# Side-chain swaps in a nanobody against a bacterial SnoaL-like protein

The target was a bacterial SnoaL-like domain-containing protein.

Target sequence: MSNEEVIRDFIAAWSRLNVDELVSFFAEDGIYHNMPTGPVQGHAALRKFIGGFINGWSETTWDVLTLMSAGDKVVAERLDRTVAHGKQIDLPCCGVFELKDGKIAVWRDYFDLATYMKPLGG

Starting nanobody, numbered sequentially rather than by an antibody scheme: DVQLVESGGGLVQPGGSLRLSCAASGRTLGDFINGWFRQAPGKEREFIGAITPKGGRPYYALSEKGRFTISRDNSKNTLYLQMNSLRPEDTAVYYCAAFNLGPVSPSDDFGYWGQGTLVTVSS

All structures and binding outcomes were predicted by computer, and none was measured.

## p.Phe99Leu/p.Leu101Met

The CDR3 swaps p.Phe99Leu/p.Leu101Met were predicted to weaken binding relative to the parent sequence, meaning the best design so far, and were dropped. Binder Phe99 had rested against target Met117, while binder Leu101 had grazed target Phe53. Both replacements were hydrophobic, but the variant could not be placed reliably, leaving the cause unclear.

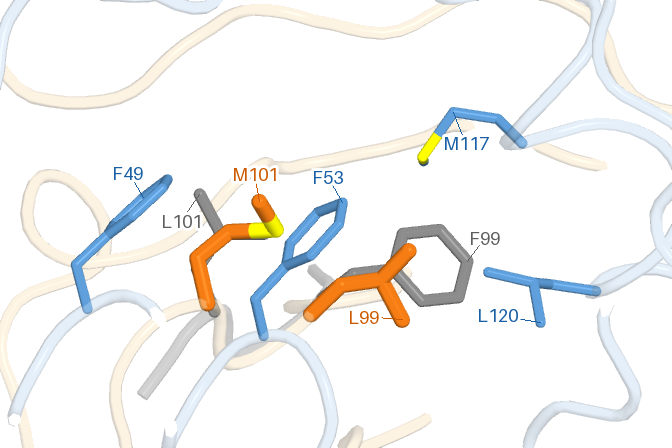
The p.Phe99Leu/p.Leu101Met swaps, with old side chains in gray, new ones in orange, and target Phe49, Phe53, Met117 and Leu120 in blue. Only one of the repeated predictions is pictured each time, with dashes for its possible hydrogen bonds; the text goes by what most predictions agree on, which may be fewer bonds.

## p.Ile33Tyr

Predicted affinity fell with p.Ile33Tyr in CDR1. The isoleucine had lain against Leu113 and Met117, two hydrophobic helical residues of the target. No dependable arrangement emerged for tyrosine, whose larger, hydroxyl-bearing ring may have fitted that surface poorly.

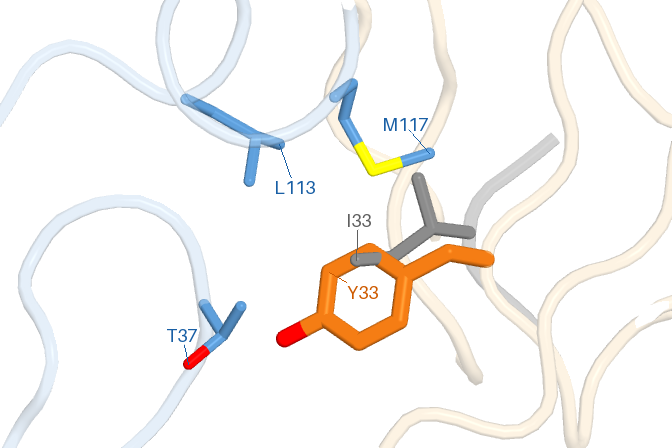
The p.Ile33Tyr swap beside target Thr37, Leu113 and Met117.

## p.Lys54Gly/p.Pro58Ile

The CDR2 variant p.Lys54Gly/p.Pro58Ile was predicted to bind more weakly. Neither original residue had touched the target consistently, and the variant's position was uncertain, so contacts offered no explanation. Adding a glycine while removing a proline may have loosened the loop.

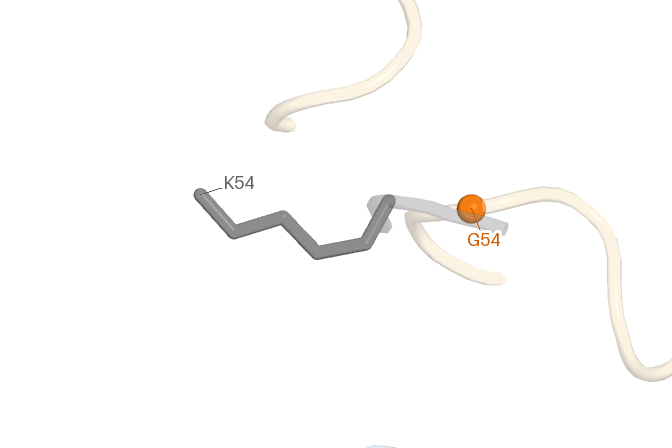
The p.Lys54Gly swap, with no target residue near enough to draw.

## p.Ser105Val/p.Phe110Gln

With p.Ser105Val/p.Phe110Gln in CDR3, predicted affinity was lower. Binder Ser105 had lacked a steady partner, whereas binder Phe110 had leaned on target His85 and Leu120. The new complex was poorly defined. Lost hydrophobic packing was a plausible cause, although the swaps were not separated.

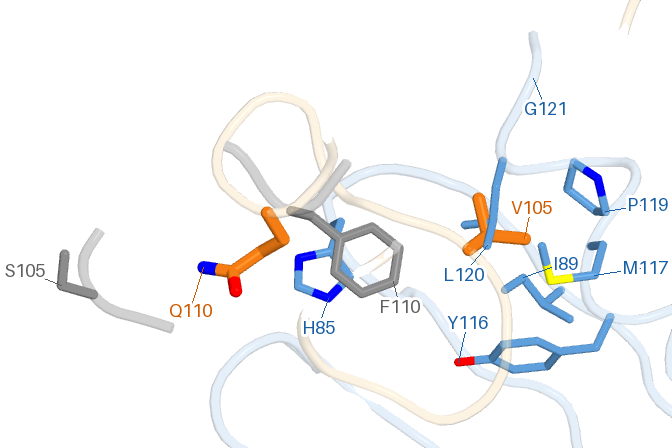
The p.Ser105Val/p.Phe110Gln variant overlaid on the parent's pose, near target His85, Tyr116 and Leu120.

## p.Phe99Ile/p.Val104Thr

The swaps p.Phe99Ile/p.Val104Thr left predicted affinity about the same, and the parent sequence was retained. Binder Ile99 met target Met117 as phenylalanine had, and binder position 104 had no lasting contact before or after. An aromatic ring therefore seemed dispensable for packing against this methionine.

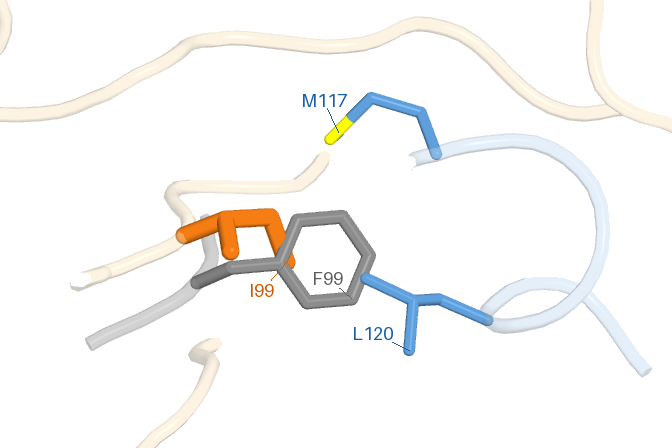
The p.Phe99Ile swap with target Met117 and Leu120.

## p.Tyr59Phe/p.Leu101Arg

Predicted affinity fell sharply with p.Tyr59Phe/p.Leu101Arg. Binder Tyr59, in CDR2, had contacted target Pro36 and Leu113, and binder Leu101 had just reached target Phe53. The variant had no reliable binding geometry. A charge beside that aromatic residue may have been costly, but loss of the tyrosine hydroxyl could also have contributed.

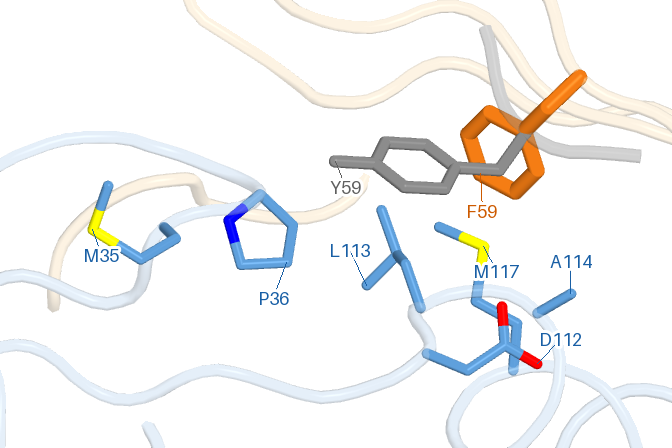
The p.Tyr59Phe swap near target Pro36, Asp112 and Leu113.

## p.Phe110Ser

On its own, p.Phe110Ser was predicted to weaken binding. It removed the ring that had covered target His85 and Leu120, and the model no longer settled on a clear complex. As with glutamine, a polar residue here probably left the hydrophobic packing unreplaced.

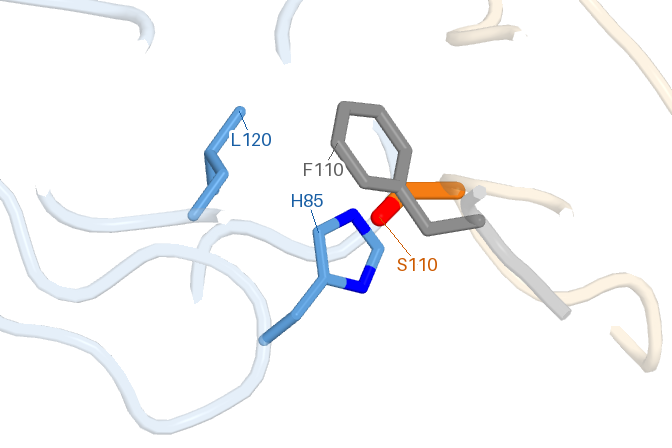
The p.Phe110Ser swap beside target His85 and Leu120.

## p.Thr52Leu

The nanobody carrying p.Thr52Leu was predicted to bind more weakly. This CDR2 threonine had sat against Pro36 in a target loop. The longer leucine may have crowded that loop, though its placement was too uncertain to tell.

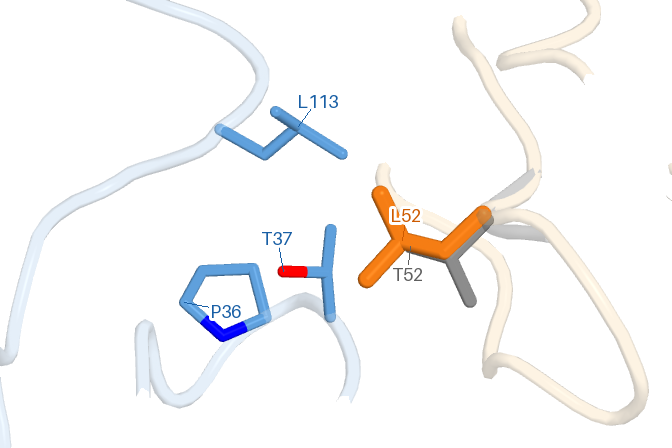
The p.Thr52Leu variant superimposed on the parent's pose, with target Pro36, Thr37 and Leu113.

## p.Tyr59Asn/p.Leu101Ile

Predicted affinity was essentially unchanged by p.Tyr59Asn/p.Leu101Ile, and neither swap was kept. Binder Asn59 retained contact with target Leu113 but lost target Pro36, while binder Ile101 engaged target Phe53 more fully than leucine had. These changes may have cancelled, or each may have mattered little.

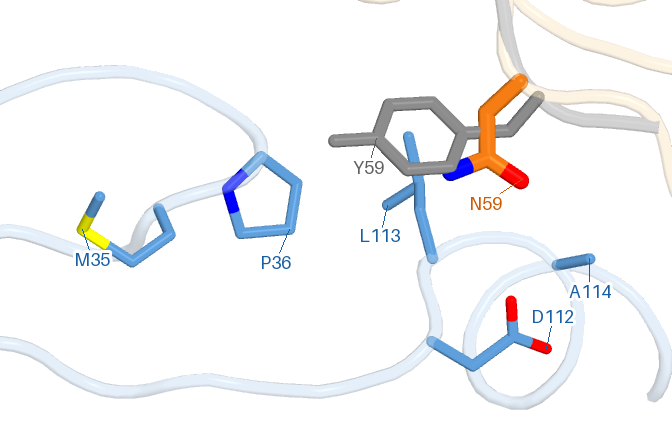
The p.Tyr59Asn swap near target Pro36, Leu113 and Ala114.

## p.Ala50Trp

Predicted affinity was lower after p.Ala50Trp in CDR2. The alanine had made no consistent target contact, and the variant could not be positioned with confidence. Tryptophan was perhaps too bulky to fit without displacing the contacts around it.

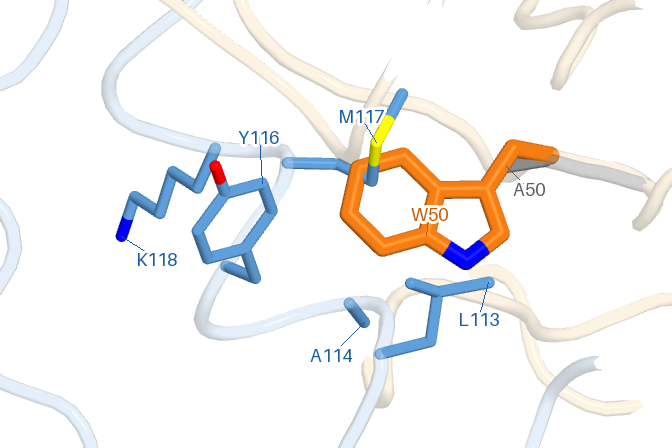
The p.Ala50Trp variant overlaid on the parent's pose, beside target Leu113, Ala114 and Met117.

## p.Tyr59Phe/p.Phe99Asp

The combination p.Tyr59Phe/p.Phe99Asp was predicted to weaken binding greatly. In the parent sequence, binder Tyr59 had met target Pro36 and Leu113, and binder Phe99 had met target Met117; the variant's contacts could not be assigned. Burying a carboxylate against methionine would be unfavorable. However, p.Tyr59Phe had now appeared in two large losses without being tested alone, so aspartate could not take all the blame.

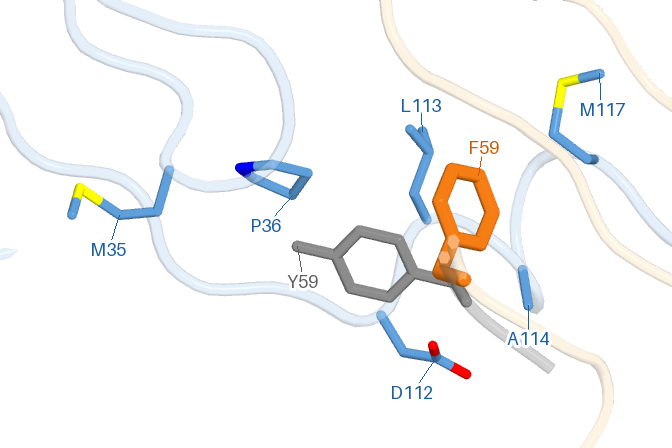
The p.Tyr59Phe swap with target Pro36, Leu113 and Met117.

## p.Thr52Tyr/p.Phe99Arg

Predicted affinity was far lower with p.Thr52Tyr/p.Phe99Arg. The threonine had contacted target Pro36 and the phenylalanine target Met117, and no trustworthy complex emerged after their replacement. Extra bulk at the first site, charge at the second, or both may have been responsible.

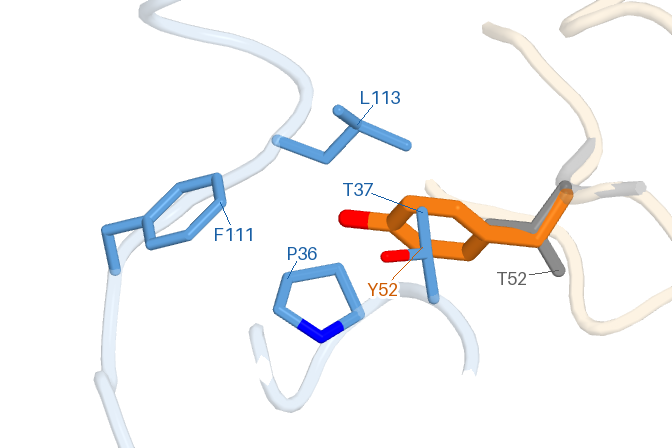
The p.Thr52Tyr swap laid onto the parent's pose, near target Pro36, Thr37, Phe111 and Leu113.

## p.Leu101Asn

The swap p.Leu101Asn made no appreciable difference to predicted affinity and was not adopted. A glancing contact with target Phe53 gave way to equally light ones with target Thr37 and Phe49. In this parent sequence, the position seemed peripheral enough to accept a neutral polar residue.

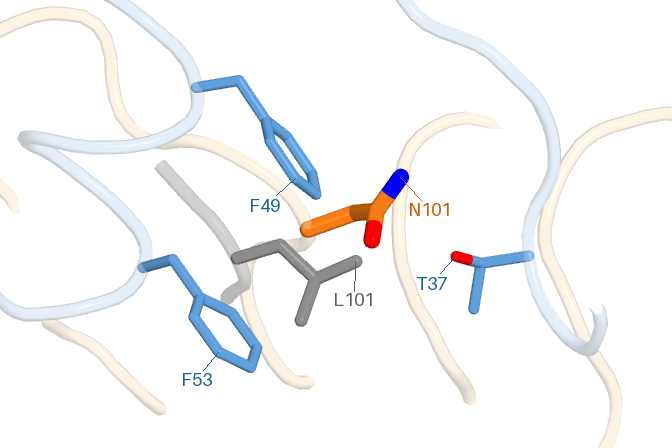
The p.Leu101Asn swap among target Thr37, Phe49 and Phe53.

## p.Pro53Arg/p.Arg57Leu

The CDR2 swaps p.Pro53Arg/p.Arg57Leu were predicted to weaken binding. Binder Pro53 had only brushed target Thr37, binder Arg57 had no regular partner, and the variant's orientation was unresolved. These sparse contacts explained little, although the proline may have helped to shape the loop.

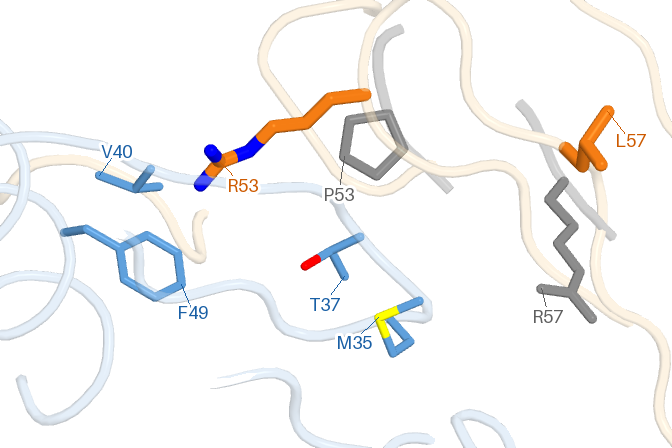
The p.Pro53Arg/p.Arg57Leu swaps with target Met35, Thr37, Val40 and Phe49.

## p.Phe110Ser/p.Gly111Leu

The CDR3 variant p.Phe110Ser/p.Gly111Leu was predicted to bind more tightly and became the parent sequence. Where binder Phe110 had rested on target His85 and Leu120, the serine formed hydrogen bonds to target His85 and to the backbone of target Asn55, against which it also packed. Binder Leu111 lay against target His85, whereas glycine had made no steady contact. Elsewhere, binder Phe99 gained a contact with target Tyr116.

Because p.Phe110Ser alone had lowered predicted affinity, adding the leucine accounted for the reversal. It probably restored nonpolar packing, allowing the small serine to contribute hydrogen bonds. Whether leucine would have helped without serine was not tested.

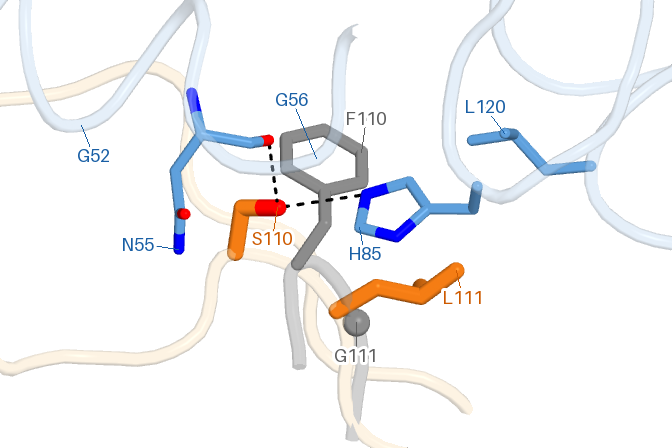
The p.Phe110Ser/p.Gly111Leu swaps, with the earlier binder overlaid on the variant's pose, near target Asn55, His85 and Leu120.

## p.Phe99Leu/p.Leu101Met

Applied to the new parent sequence, p.Phe99Leu/p.Leu101Met raised predicted affinity, and both swaps were carried forward. Binder Leu99 kept the phenylalanine's contacts with target Tyr116, Met117 and Leu120. Binder Met101 lay against target Phe53, as leucine had by this stage. In the binder's framework, Phe37 newly reached target Leu120, and Glu44 reached target Gly122.

The same pair had been unfavorable in the first trial, so its effect depended on binder positions 110 and 111. With those changed, the smaller leucine and flexible methionine may have let the framework settle closer, although neither swap could be credited individually.

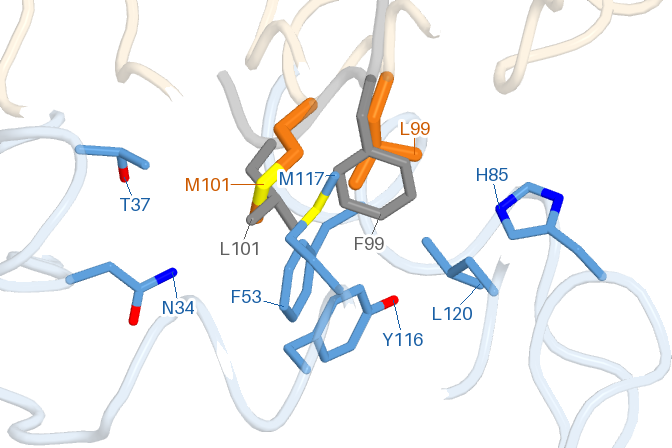
The p.Phe99Leu/p.Leu101Met swaps beside target Phe53, Tyr116, Met117 and Leu120.

## p.Gly30Ser

Predicted affinity held roughly steady with p.Gly30Ser, and the parent sequence stayed as it was. Neither glycine nor serine at this CDR1 position engaged the target consistently, as would be expected of a site outside the interface.

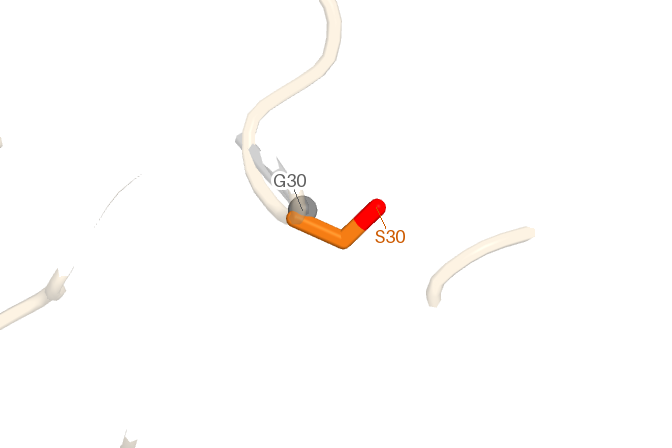
The p.Gly30Ser swap, with no target residue within drawing distance.

## p.Tyr59Ile

The single swap p.Tyr59Ile was predicted to strengthen binding and was kept. Tyrosine had spanned target Pro36 and Leu113, whereas isoleucine sat against the target's helical Leu113 and Ala114. Binder Leu111 also gained contact with target Leu120. A compact, branched hydrophobic side chain may have matched this aliphatic surface better than a long aromatic one.

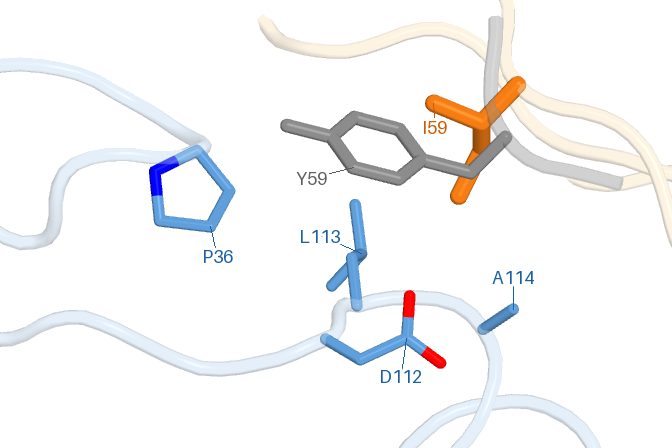
The p.Tyr59Ile swap with target Pro36, Asp112, Leu113 and Ala114.

## p.Tyr59Ile/p.Phe99Leu/p.Leu101Met/p.Phe110Ser/p.Gly111Leu

The best design overall combined these five swaps. It was predicted to bind far more tightly than the starting nanobody, and its interface was modelled with confidence.

Final sequence: DVQLVESGGGLVQPGGSLRLSCAASGRTLGDFINGWFRQAPGKEREFIGAITPKGGRPIYALSEKGRFTISRDNSKNTLYLQMNSLRPEDTAVYYCAALNMGPVSPSDDSLYWGQGTLVTVSS

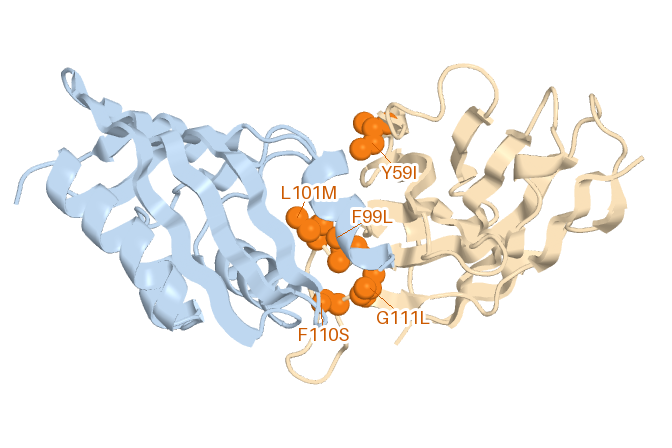
The whole final complex, with the target in pale blue, the binder in pale orange and the side chains that differ from the start as orange spheres.

The predictions favored a broad hydrophobic surface against the target's helical residues from Leu113 to Gly121. Binder Ile33, Ile59 and Leu99 supplied aliphatic side chains there, together covering target Leu113, Ala114, Tyr116 and Met117. The binder's framework residues Phe37, Arg45, Phe47 and Trp113 extended this surface but were never varied.

Around that core, the predictions favored a small hydrogen-bonding residue at binder position 110 paired with a hydrophobic one at 111, both facing target His85, with the latter also reaching target Leu120. Uncharged residues were accommodated at binder position 101, where methionine met target Phe53. Binder Pro53 and Pro103 rested on target Thr37 and Lys48, respectively, and the backbone of binder Asp108 formed a hydrogen bond to target Asn55.

The predictions disfavored the larger side chains tried at binder positions 33, 50 and 52, and a polar residue at 110 without its hydrophobic neighbor. Variants that lost a CDR2 proline or gained a charge at binder position 99 or 101 also fared poorly, although each carried a second swap. Overall, they favored closely fitting nonpolar side chains over added bulk, with the CDR3 residues chosen in combination.